# Nanobody variants against an archaeal thioredoxin domain-containing protein

Target, a thioredoxin domain-containing protein from Archaea: MEEARDPDAFRRIVLESPEPAVVMFWATWCPFCRRFKSEFERLRDELRARFVSVFLDDESNPLWEDYAVDVVPTIALFRDGEIIERENGVLGYGIDRAMARAFADRAVRRLSGGIGSQPR

Starting nanobody (VHH): QLQLVESGGGLVQAGGSLRLSCTASGRTGSMGWFRQGPGKEREFVARITWATGTTYYADSVKGRFTISRDNAKNTLYLQMNSLKSEDTAVYYCAASTPATSFEDVESLSWGKGTRVTVSS

Folding the sequences together gives this model.
Amino acid sequence: MEEARDPDAFRRIVLESPEPAVVMFWATWCPFCRRFKSEFERLRDELRARFVSVFLDDESNPLWEDYAVDVVPTIALFRDGEIIERENGVLGYGIDRAMARAFADRAVRRLSGGIGSQPR
Amino acid sequence: QLQLVESGGGLVQAGGSLRLSCTASGRTGSMGWFRQGPGKEREFVARITWATGTTYYADSVKGRFTISRDNAKNTLYLQMNSLKSEDTAVYYCAASTPATSFEDVESLSWGKGTRVTVSS
């Protein structure tokens, strides 16, 4: 599991990745994030992508606003420096297995579309 | 709200060239161009990702049009060469934010458009 602990690491590992990346935006102080970590790791077996945990522990981290992360955990699929799927956590609830499954299903469909997919 | 301002449209003879510009008021994910010809539906022309500079083109313009960006000026360009009468259209700049997908057309920000007329 790759880790991005600051915006510069996020750029190098996620935005500049030659391959798709599944990102978990999270904070170590968030109990719903800690409960979700094992489920996030299970998704790695289902998707052909890099898996990256992005630390938002510092509330001044610009990634909170840049990616409109209102609730942690939030997961997203990045390709060519762009979000192409996401699943927001629900305040007071987090992300459960059904939500993670739905995200994985959408991610599989987007990844089978290949590089260079046209907007609908 | 992200604002997009196009310029560079005009009248040009077939075989000629034009360069369109689009300046964004804020941070973008992907930016691109769409066009709508007389009596036709709006169609995709070209897209570039802001983070990596990866480009995509519609088949009808490959080899003739080049999309590029200037990050310092927050400006998108479309160099249109070897123009044909079928390139006559209103050209619209479109952008996603870092938090949204360019493939979700309904979530894009749009410029007002710039008219390109190619005379035979």
């Amino acid at each position: 599991m790759e880790e991005a602990r600051d915006p510069d690491a996020f750029r190098r590992i996620v935005l500049e990745s030659p391959e798709p990346a599944v990102v978990m935006f999270w904070a170590t102080w968030c109990p719903f994030c800690r409960r979700f970590k094992s489920e996030f790791e299970r998704l790695r077996d289902e998707l052909r992508a890099r898996f990256v945990s992005v630390f938002l522990d510092d509330e001044s981290n610009p990634l909170w606003e840049d990616y409109a992360v209102d609730v942690v955990p939030t997961i997203a699929l990045f390709r060519d420096g762009e979000i192409i799927e996401r699943e927001n956590g629900v305040l007071g609830y987090g992300i459960d297995r059904a939500m993670a499954r739905a995200f994985a299903d959408r991610a599989v469909r987007r990844l089978s579309g290949g590089i260079g997919s046209q907007p609908r | 709200q992200l604002q997009l301002v196009e310029s560079g449209g005009g009248l040009v003879q077939a075989g000629g060239s034009l360069r369109l510009s689009c300046t964004a008021s804020g941070r973008t994910g992907s930016m691109g161009w769409f066009r709508q010809g007389p009596g036709k539906e709006r169609e995709f022309v070209a897209r570039i990702t802001w983070a990596t500079g990866t480009t995509y083109y519609a088949d009808s313009v490959k080899g003739r049009f080049t999309i590029s960006r200037d990050n310092a000026k927050n400006t998108l360009y479309l160099q249109m060469n070897s123009l044909k009468s079928e390139d006559t259209a209103v050209y619209y700049c479109a952008a996603s934010t870092p938090a949204t997908s360019f493939e979700d057309v309904e979530s894009l920000s749009w410029g007002k458009g710039t008219r390109v007329t190619v005379s035979s």

All structures and binding outcomes here are computed predictions, with no experimental measurement behind them. Residues are numbered sequentially along each chain, not by an antibody scheme.

The site on the target centers on an acidic loop and strand, D80 to R86. Around them lie the target's L15 to S17, D66 to A68, helical R110 and the tail from I115 to R120.

In the starting binder, R27 of CDR1, the first binding loop, forms a salt bridge with target D66. CDR2 gathers around target D80, and nearby binder R47 pairs with target E82. CDR3 rests on target Y67 and I84 and reaches R110, while binder framework residues F34 and F44 meet the tail. Each variant is made from and compared with the parent sequence, the best design so far. Mutations always refer to the binder.

## The target's D80 loop and R110

T49->S, in CDR2, leaves predicted binding about the same. Serine keeps the hydroxyl and the hydrogen bond to the backbone of target D80, so the threonine methyl appears dispensable. The parent sequence keeps T49.

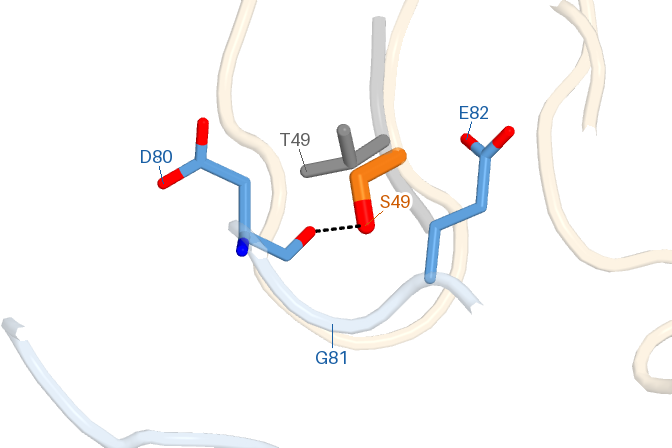
T49->S beside target D80, G81 and E82, with the old side chain gray, the new one orange and target residues blue. The close-ups each come from a single predicted structure, whose polar contacts are dashed; a bond that most other predictions lack is treated as absent in the text.

E103->D, in CDR3, is predicted to improve binding. Glutamate pairs with target R79 and R110 and touches P119, whereas the shorter aspartate keeps only the R110 salt bridge. Binder T49 gains contact with target E82, but binder F102 loses contact with target E82 and P119. These changes do not readily explain the gain. D103 is carried forward.

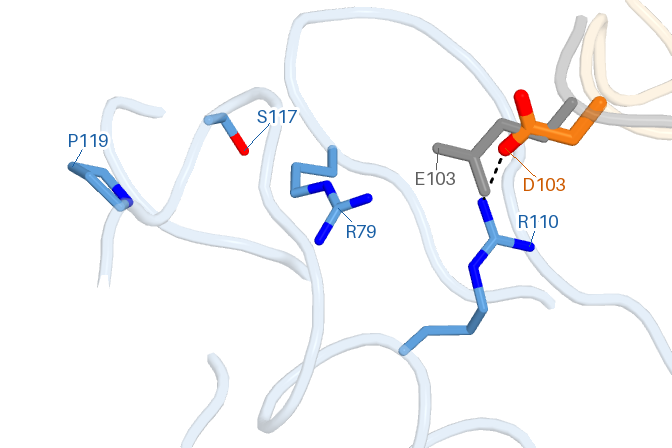
E103->D with target R79, R110, S117 and P119.

T52->H scores about level with the parent sequence. Histidine trades a hydrogen bond to the backbone of target D80 for one to that of L15, while still lying against D80. Gains and losses at neighboring binder positions may cancel out, and T52 stays.

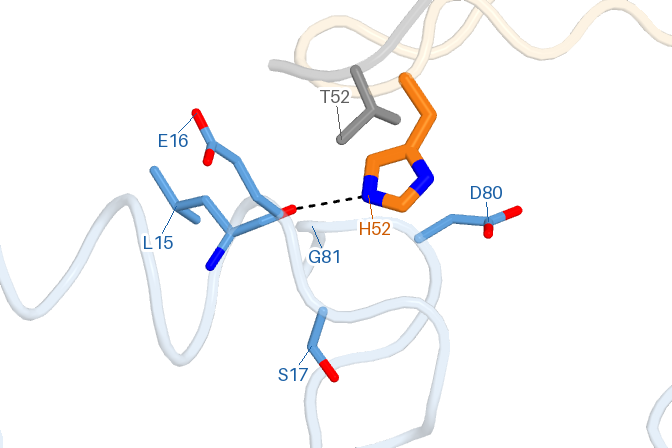
T52->H with target L15, E16, S17 and D80.

## Target D66, the L15 helix and the central strand

R27->Y + T100->V is a poorer predicted binder. Tyrosine gives up the salt bridge and only grazes target D66, while binder position 100 goes from marginal contact with target I83 to nothing stable. The lost charge pair is a plausible cause, though the mutations are not tested separately.

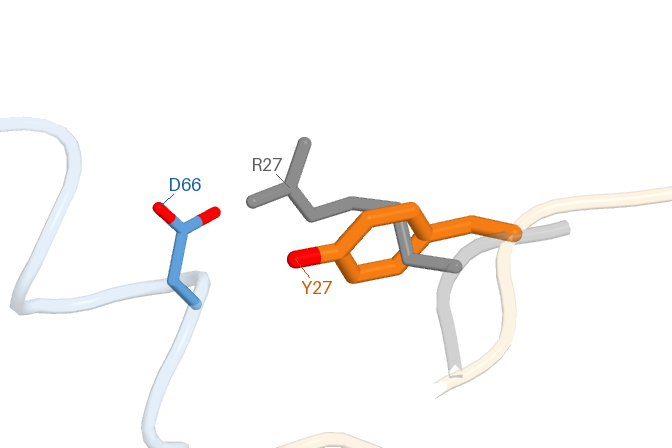
R27->Y beside target D66.

A51->W + S101->M is predicted to weaken binding. Tryptophan spreads over target R11, L15 and E16, and methionine extends from target I84 to I83 and E85. However, binder position 51 loses its backbone hydrogen bond to target R11, and binder T49 its bond to target D80. Added hydrophobic bulk may not compensate for these polar contacts.

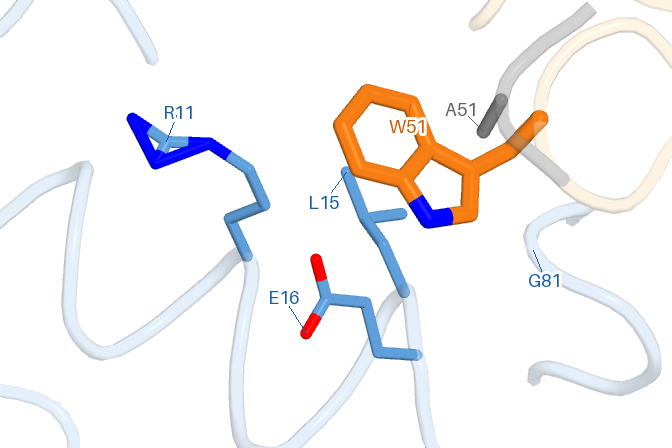
A51->W with target R11, L15, E16 and G81.

R27->K + S30->T scores above the parent sequence and replaces it. Lysine preserves the salt bridge to target D66 and also lies against that residue. Threonine loses serine's hydrogen bond to target E82, which now bonds to the backbone of binder F102. A closer fit at target D66 may help, but either CDR1 mutation could be responsible.

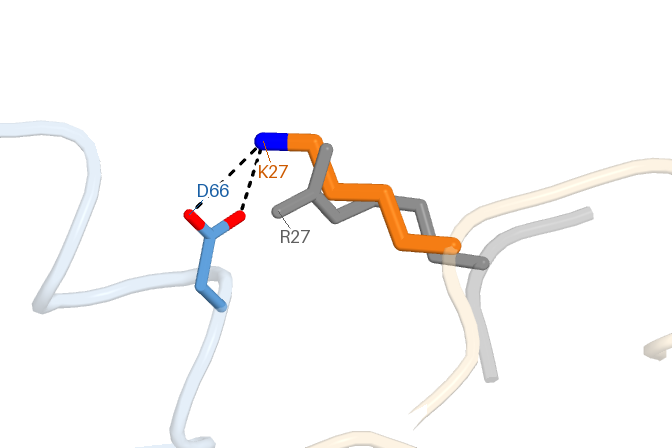
R27->K beside target D66.

## Target E82 and the tail

T52->Y + Y56->R is predicted to impair binding severely. In the parent sequence, T52 rests on target E16 and binder Y56 just reaches target I115. The variant cannot be placed reliably on the target, so there are no new contacts to explain the drop.

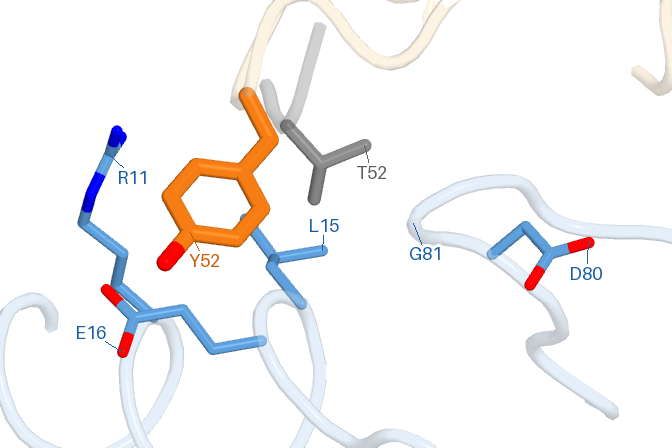
T52->Y with target R11, L15, E16 and D80.

R47->H + S101->K scores far below the parent sequence. Binder position 47 has only marginal contacts before and after. Lysine exchanges serine's hydrogen bond to target E82 for packing along I83 and I84 and a salt bridge with E85, but it also comes close to target R110. Repulsion between these positive charges may contribute.

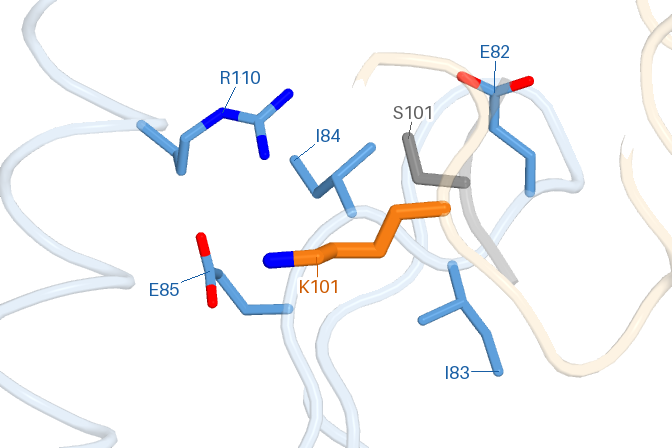
S101->K with target E82, I83, I84, E85 and R110.

F102->Y + D103->N is a much poorer predicted binder. Tyrosine settles on target P119, and that position's backbone hydrogen bond to target E82 disappears. Asparagine resembles aspartate in size but has no charge to pair with target R110. The missing salt bridge is a likely cost, although tyrosine may share the blame.

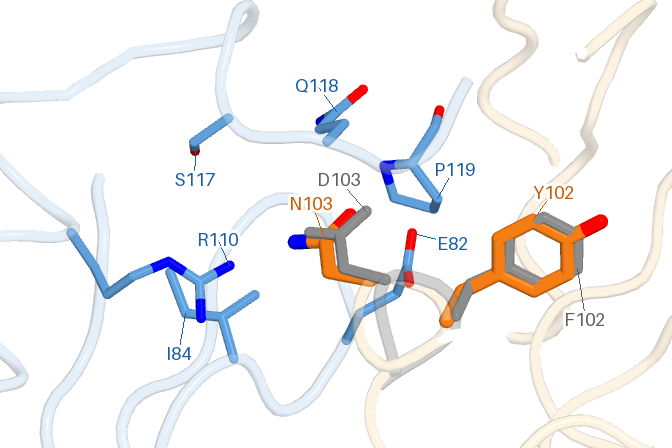
F102->Y + D103->N with target E82, R110 and P119.

T30->G + T52->Q is predicted to strengthen binding. Where threonine hardly reaches target E82, glycine hydrogen bonds to it through the backbone, and binder position 52 shifts from target E16 to D80. Binder F34, T49 and W50 gain packing against target P119, D80 and L15, respectively. Glycine's flexibility may let the loops settle, though its effect is not isolated. Both mutations enter the parent sequence.

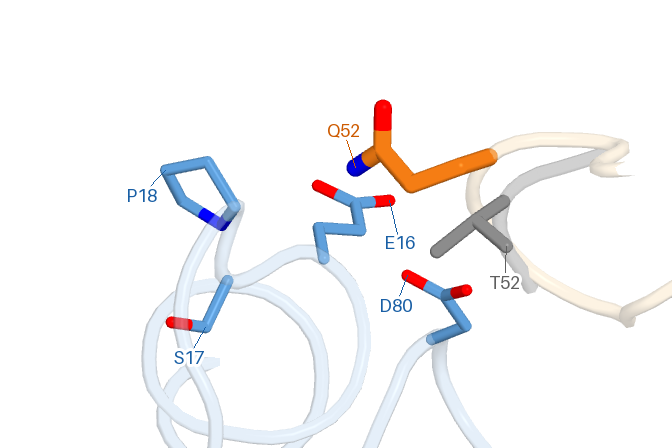
T52->Q with target E16, S17, P18 and D80, the old binder laid onto the new pose.

## The target's Y67 and R110 flanks

K27->Y + A99->V is predicted to weaken binding sharply. Tyrosine again removes the salt bridge to target D66. Valine still touches target Y67 but lacks the backbone hydrogen bond that alanine makes to target R86. Binder W50 and T54 also lose contacts around the target's D80 loop, so the damage may extend beyond the mutated sites.

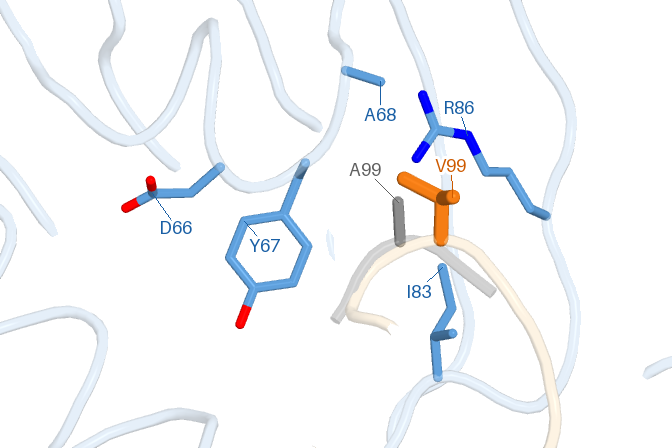
A99->V with target D66, Y67, A68 and R86.

D103->E scores below the parent sequence. Glutamate keeps the salt bridge to target R110 and adds hydrogen bonds with the target backbone at G116 and R120. These contacts do not explain the decline, but it agrees with the earlier swap in the opposite direction: the shorter acid is favored in both backgrounds.

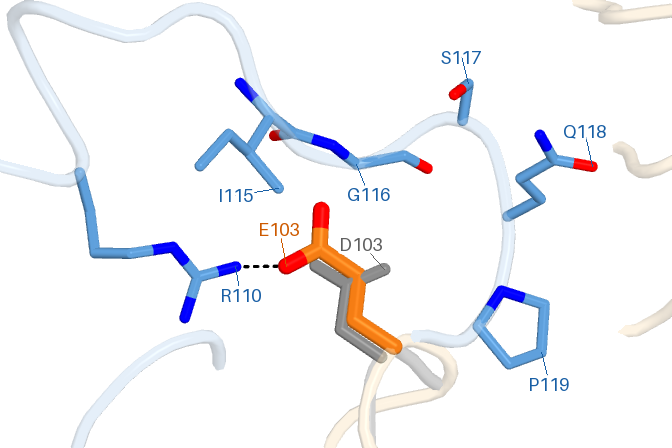
D103->E with target R110 and tail residues I115 to P119.

Q52->H + A99->Q gives a far poorer predicted binder. Histidine stays on target D80 and reaches E16 and the S17 backbone. Binder Q99 lies against target Y67 and A68 without the backbone bond to R86, and binder W50 loses its packing on target G81 and E82. Since histidine at 52 is neutral in an earlier background, suspicion falls on enlarging A99 or losing Q52.

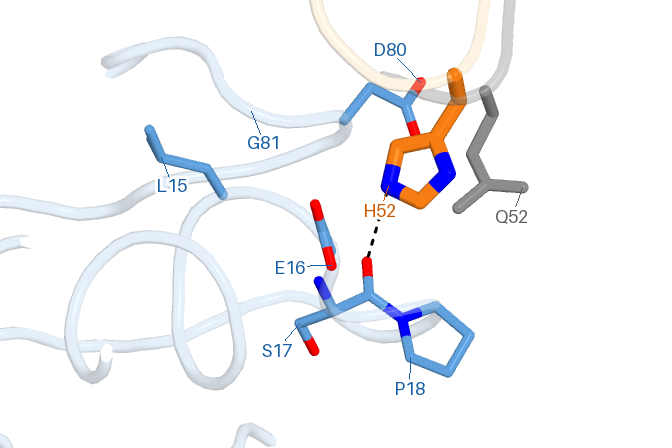
Q52->H with target E16, S17, P18 and D80.

## The target's acidic center and its surroundings

T49->R + F102->W is predicted to impair binding greatly. Arginine goes beyond threonine's contact with target D80 to form salt bridges with D80 and E82. Tryptophan lies on target P119, whereas phenylalanine only brushes E82. Binder W50 again comes away from target G81 and E82. The larger side chains may disturb the fit despite the complementary charges.

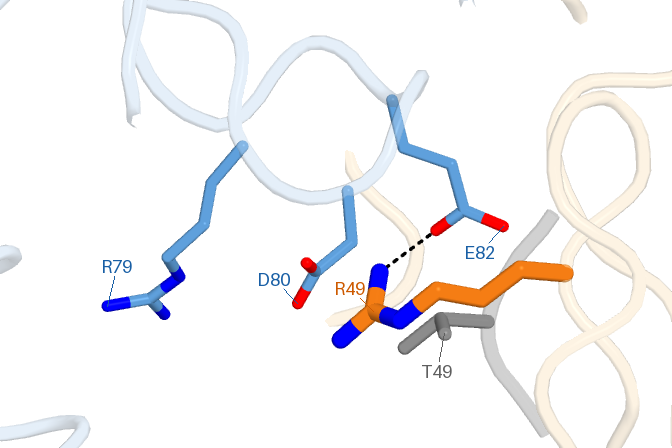
T49->R with target R79, D80 and E82.

G30->R + Y56->R scores far below the parent sequence. Beforehand, the glycine backbone bonds to target E82 and the tyrosine ring covers target I115 and G116. No dependable binding arrangement emerges for the variant. Both variants containing Y56->R behave this way, which casts doubt on arginine there without isolating it.

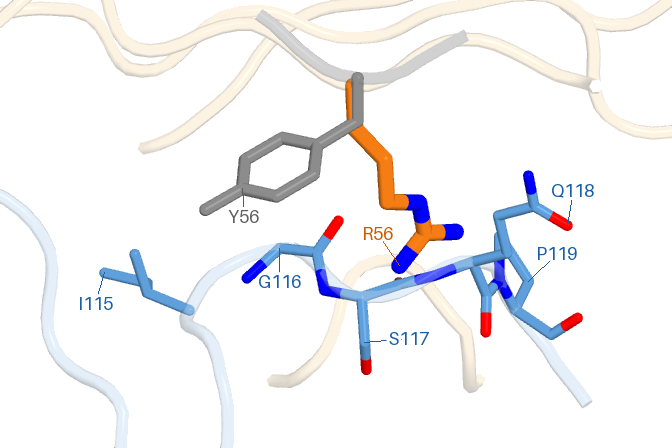
Y56->R with target I115 to P119, the variant laid onto the earlier design's pose.

R47->N + A99->M is a much poorer predicted binder, with a placement too uncertain to read contacts from. Asparagine cannot reproduce arginine's salt bridge to target E82, and methionine may be too large for alanine's spot beside target Y67 and R86.

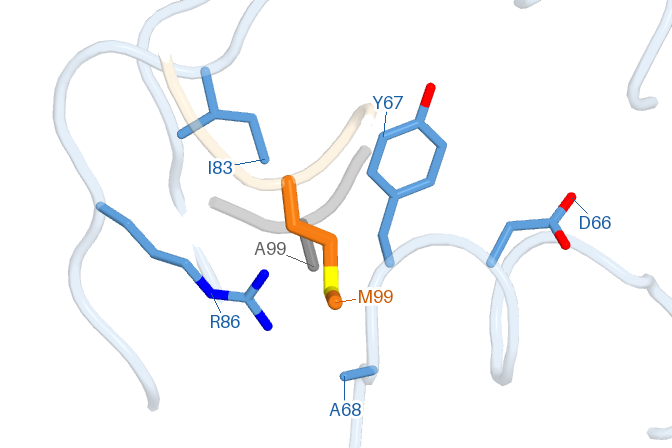
A99->M with target Y67, A68, I83 and R86.

K27->R + Q52->T is predicted to weaken binding greatly. The restored starting residues keep the salt bridge to target D66 and the contact with D80, respectively. Lysine's packing against target D66 is lost, however, as are contacts from binder W50 and T54 to target residues D80 to E82. Preserving charge and polarity appears insufficient here.

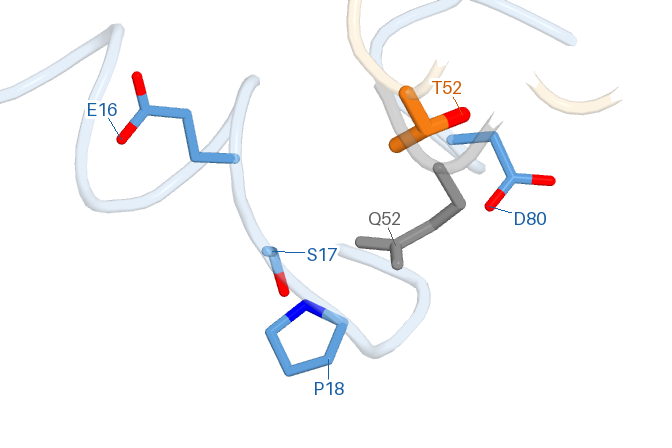
Q52->T with target E16, S17, P18 and D80.

R47->E + A99->Y scores far below the parent sequence and yields no trustworthy model of the complex. Glutamate puts a negative charge where arginine pairs with target E82, and tyrosine adds a large ring where alanine meets target Y67 and R86. Repulsion and crowding are both plausible.

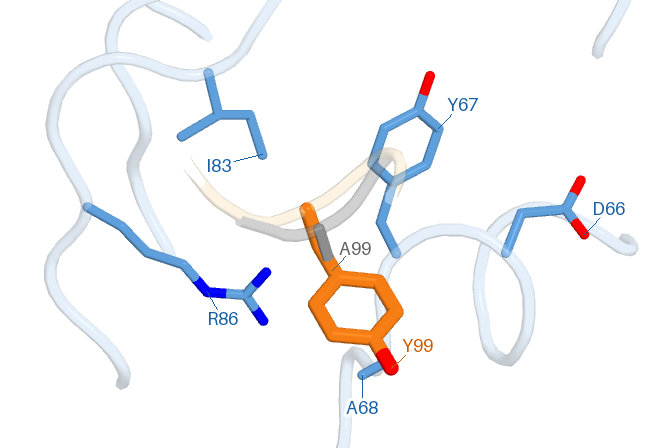
A99->Y with target Y67, A68, I83 and R86.

W50->A + A51->G is predicted to improve binding, and both mutations are kept. Removing the indole costs contact with target L15 and G81, yet alanine retains the packing and backbone hydrogen bond at target E82. Glycine keeps the main-chain bond with target D80. Binder Q52, S101 and V105 gain hydrogen bonds to the target backbone at E16, I83 and R120, respectively, suggesting that a trimmer CDR2 lets other parts seat better.

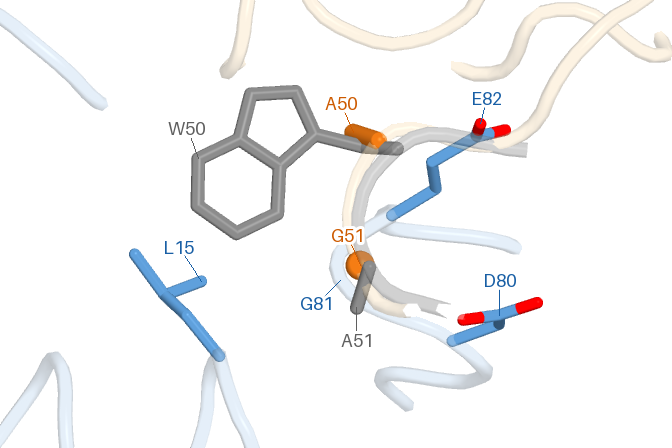
W50->A + A51->G with target L15, D80, G81 and E82.

## The whole interface

The best design carries R27->K + S30->G + W50->A + A51->G + T52->Q + E103->D. It is a far better predicted binder than the start, and its interface is modelled with confidence.

Final sequence: QLQLVESGGGLVQAGGSLRLSCTASGKTGGMGWFRQGPGKEREFVARITAGQGTTYYADSVKGRFTISRDNAKNTLYLQMNSLKSEDTAVYYCAASTPATSFDDVESLSWGKGTRVTVSS

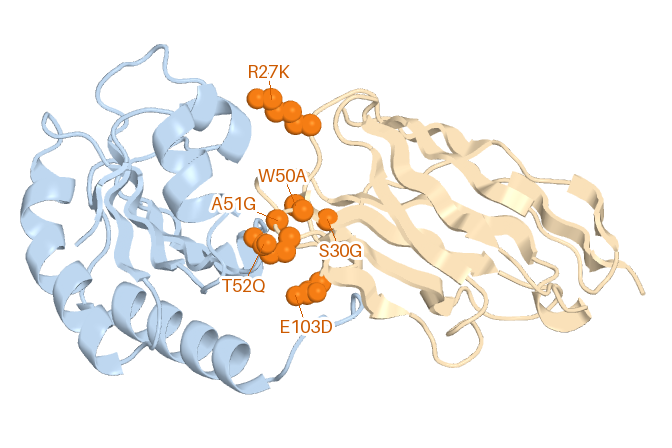
The final complex, with the target pale blue, the binder pale orange and side chains that differ from the start as orange spheres.

The predictions favor well-placed complementary charges: binder K27 against target D66, binder R47 against target E82, and binder D103 against target R110. Of these, only the preference for aspartate over glutamate rests on single mutations.

Between these anchors, they favor small binder residues (G30, A50, G51 and A99), which appear to let the main chain approach the target and hydrogen bond to it. The binder's neutral, polar T49, Q52 and T54 surround target D80, and its S101 bonds to the central strand. Aromatic and aliphatic binder residues F34, F44, Y56, F102, V105 and L108 hold the target's tail, especially around P119.

On the evidence of paired mutations, the predictions disfavor removing the binder's anchoring charges, enlarging its positions 51, 99 or 101, and placing arginine at 56. Extra contacts alone are a poor guide, and the best predicted fit comes from compact loops with matched charges.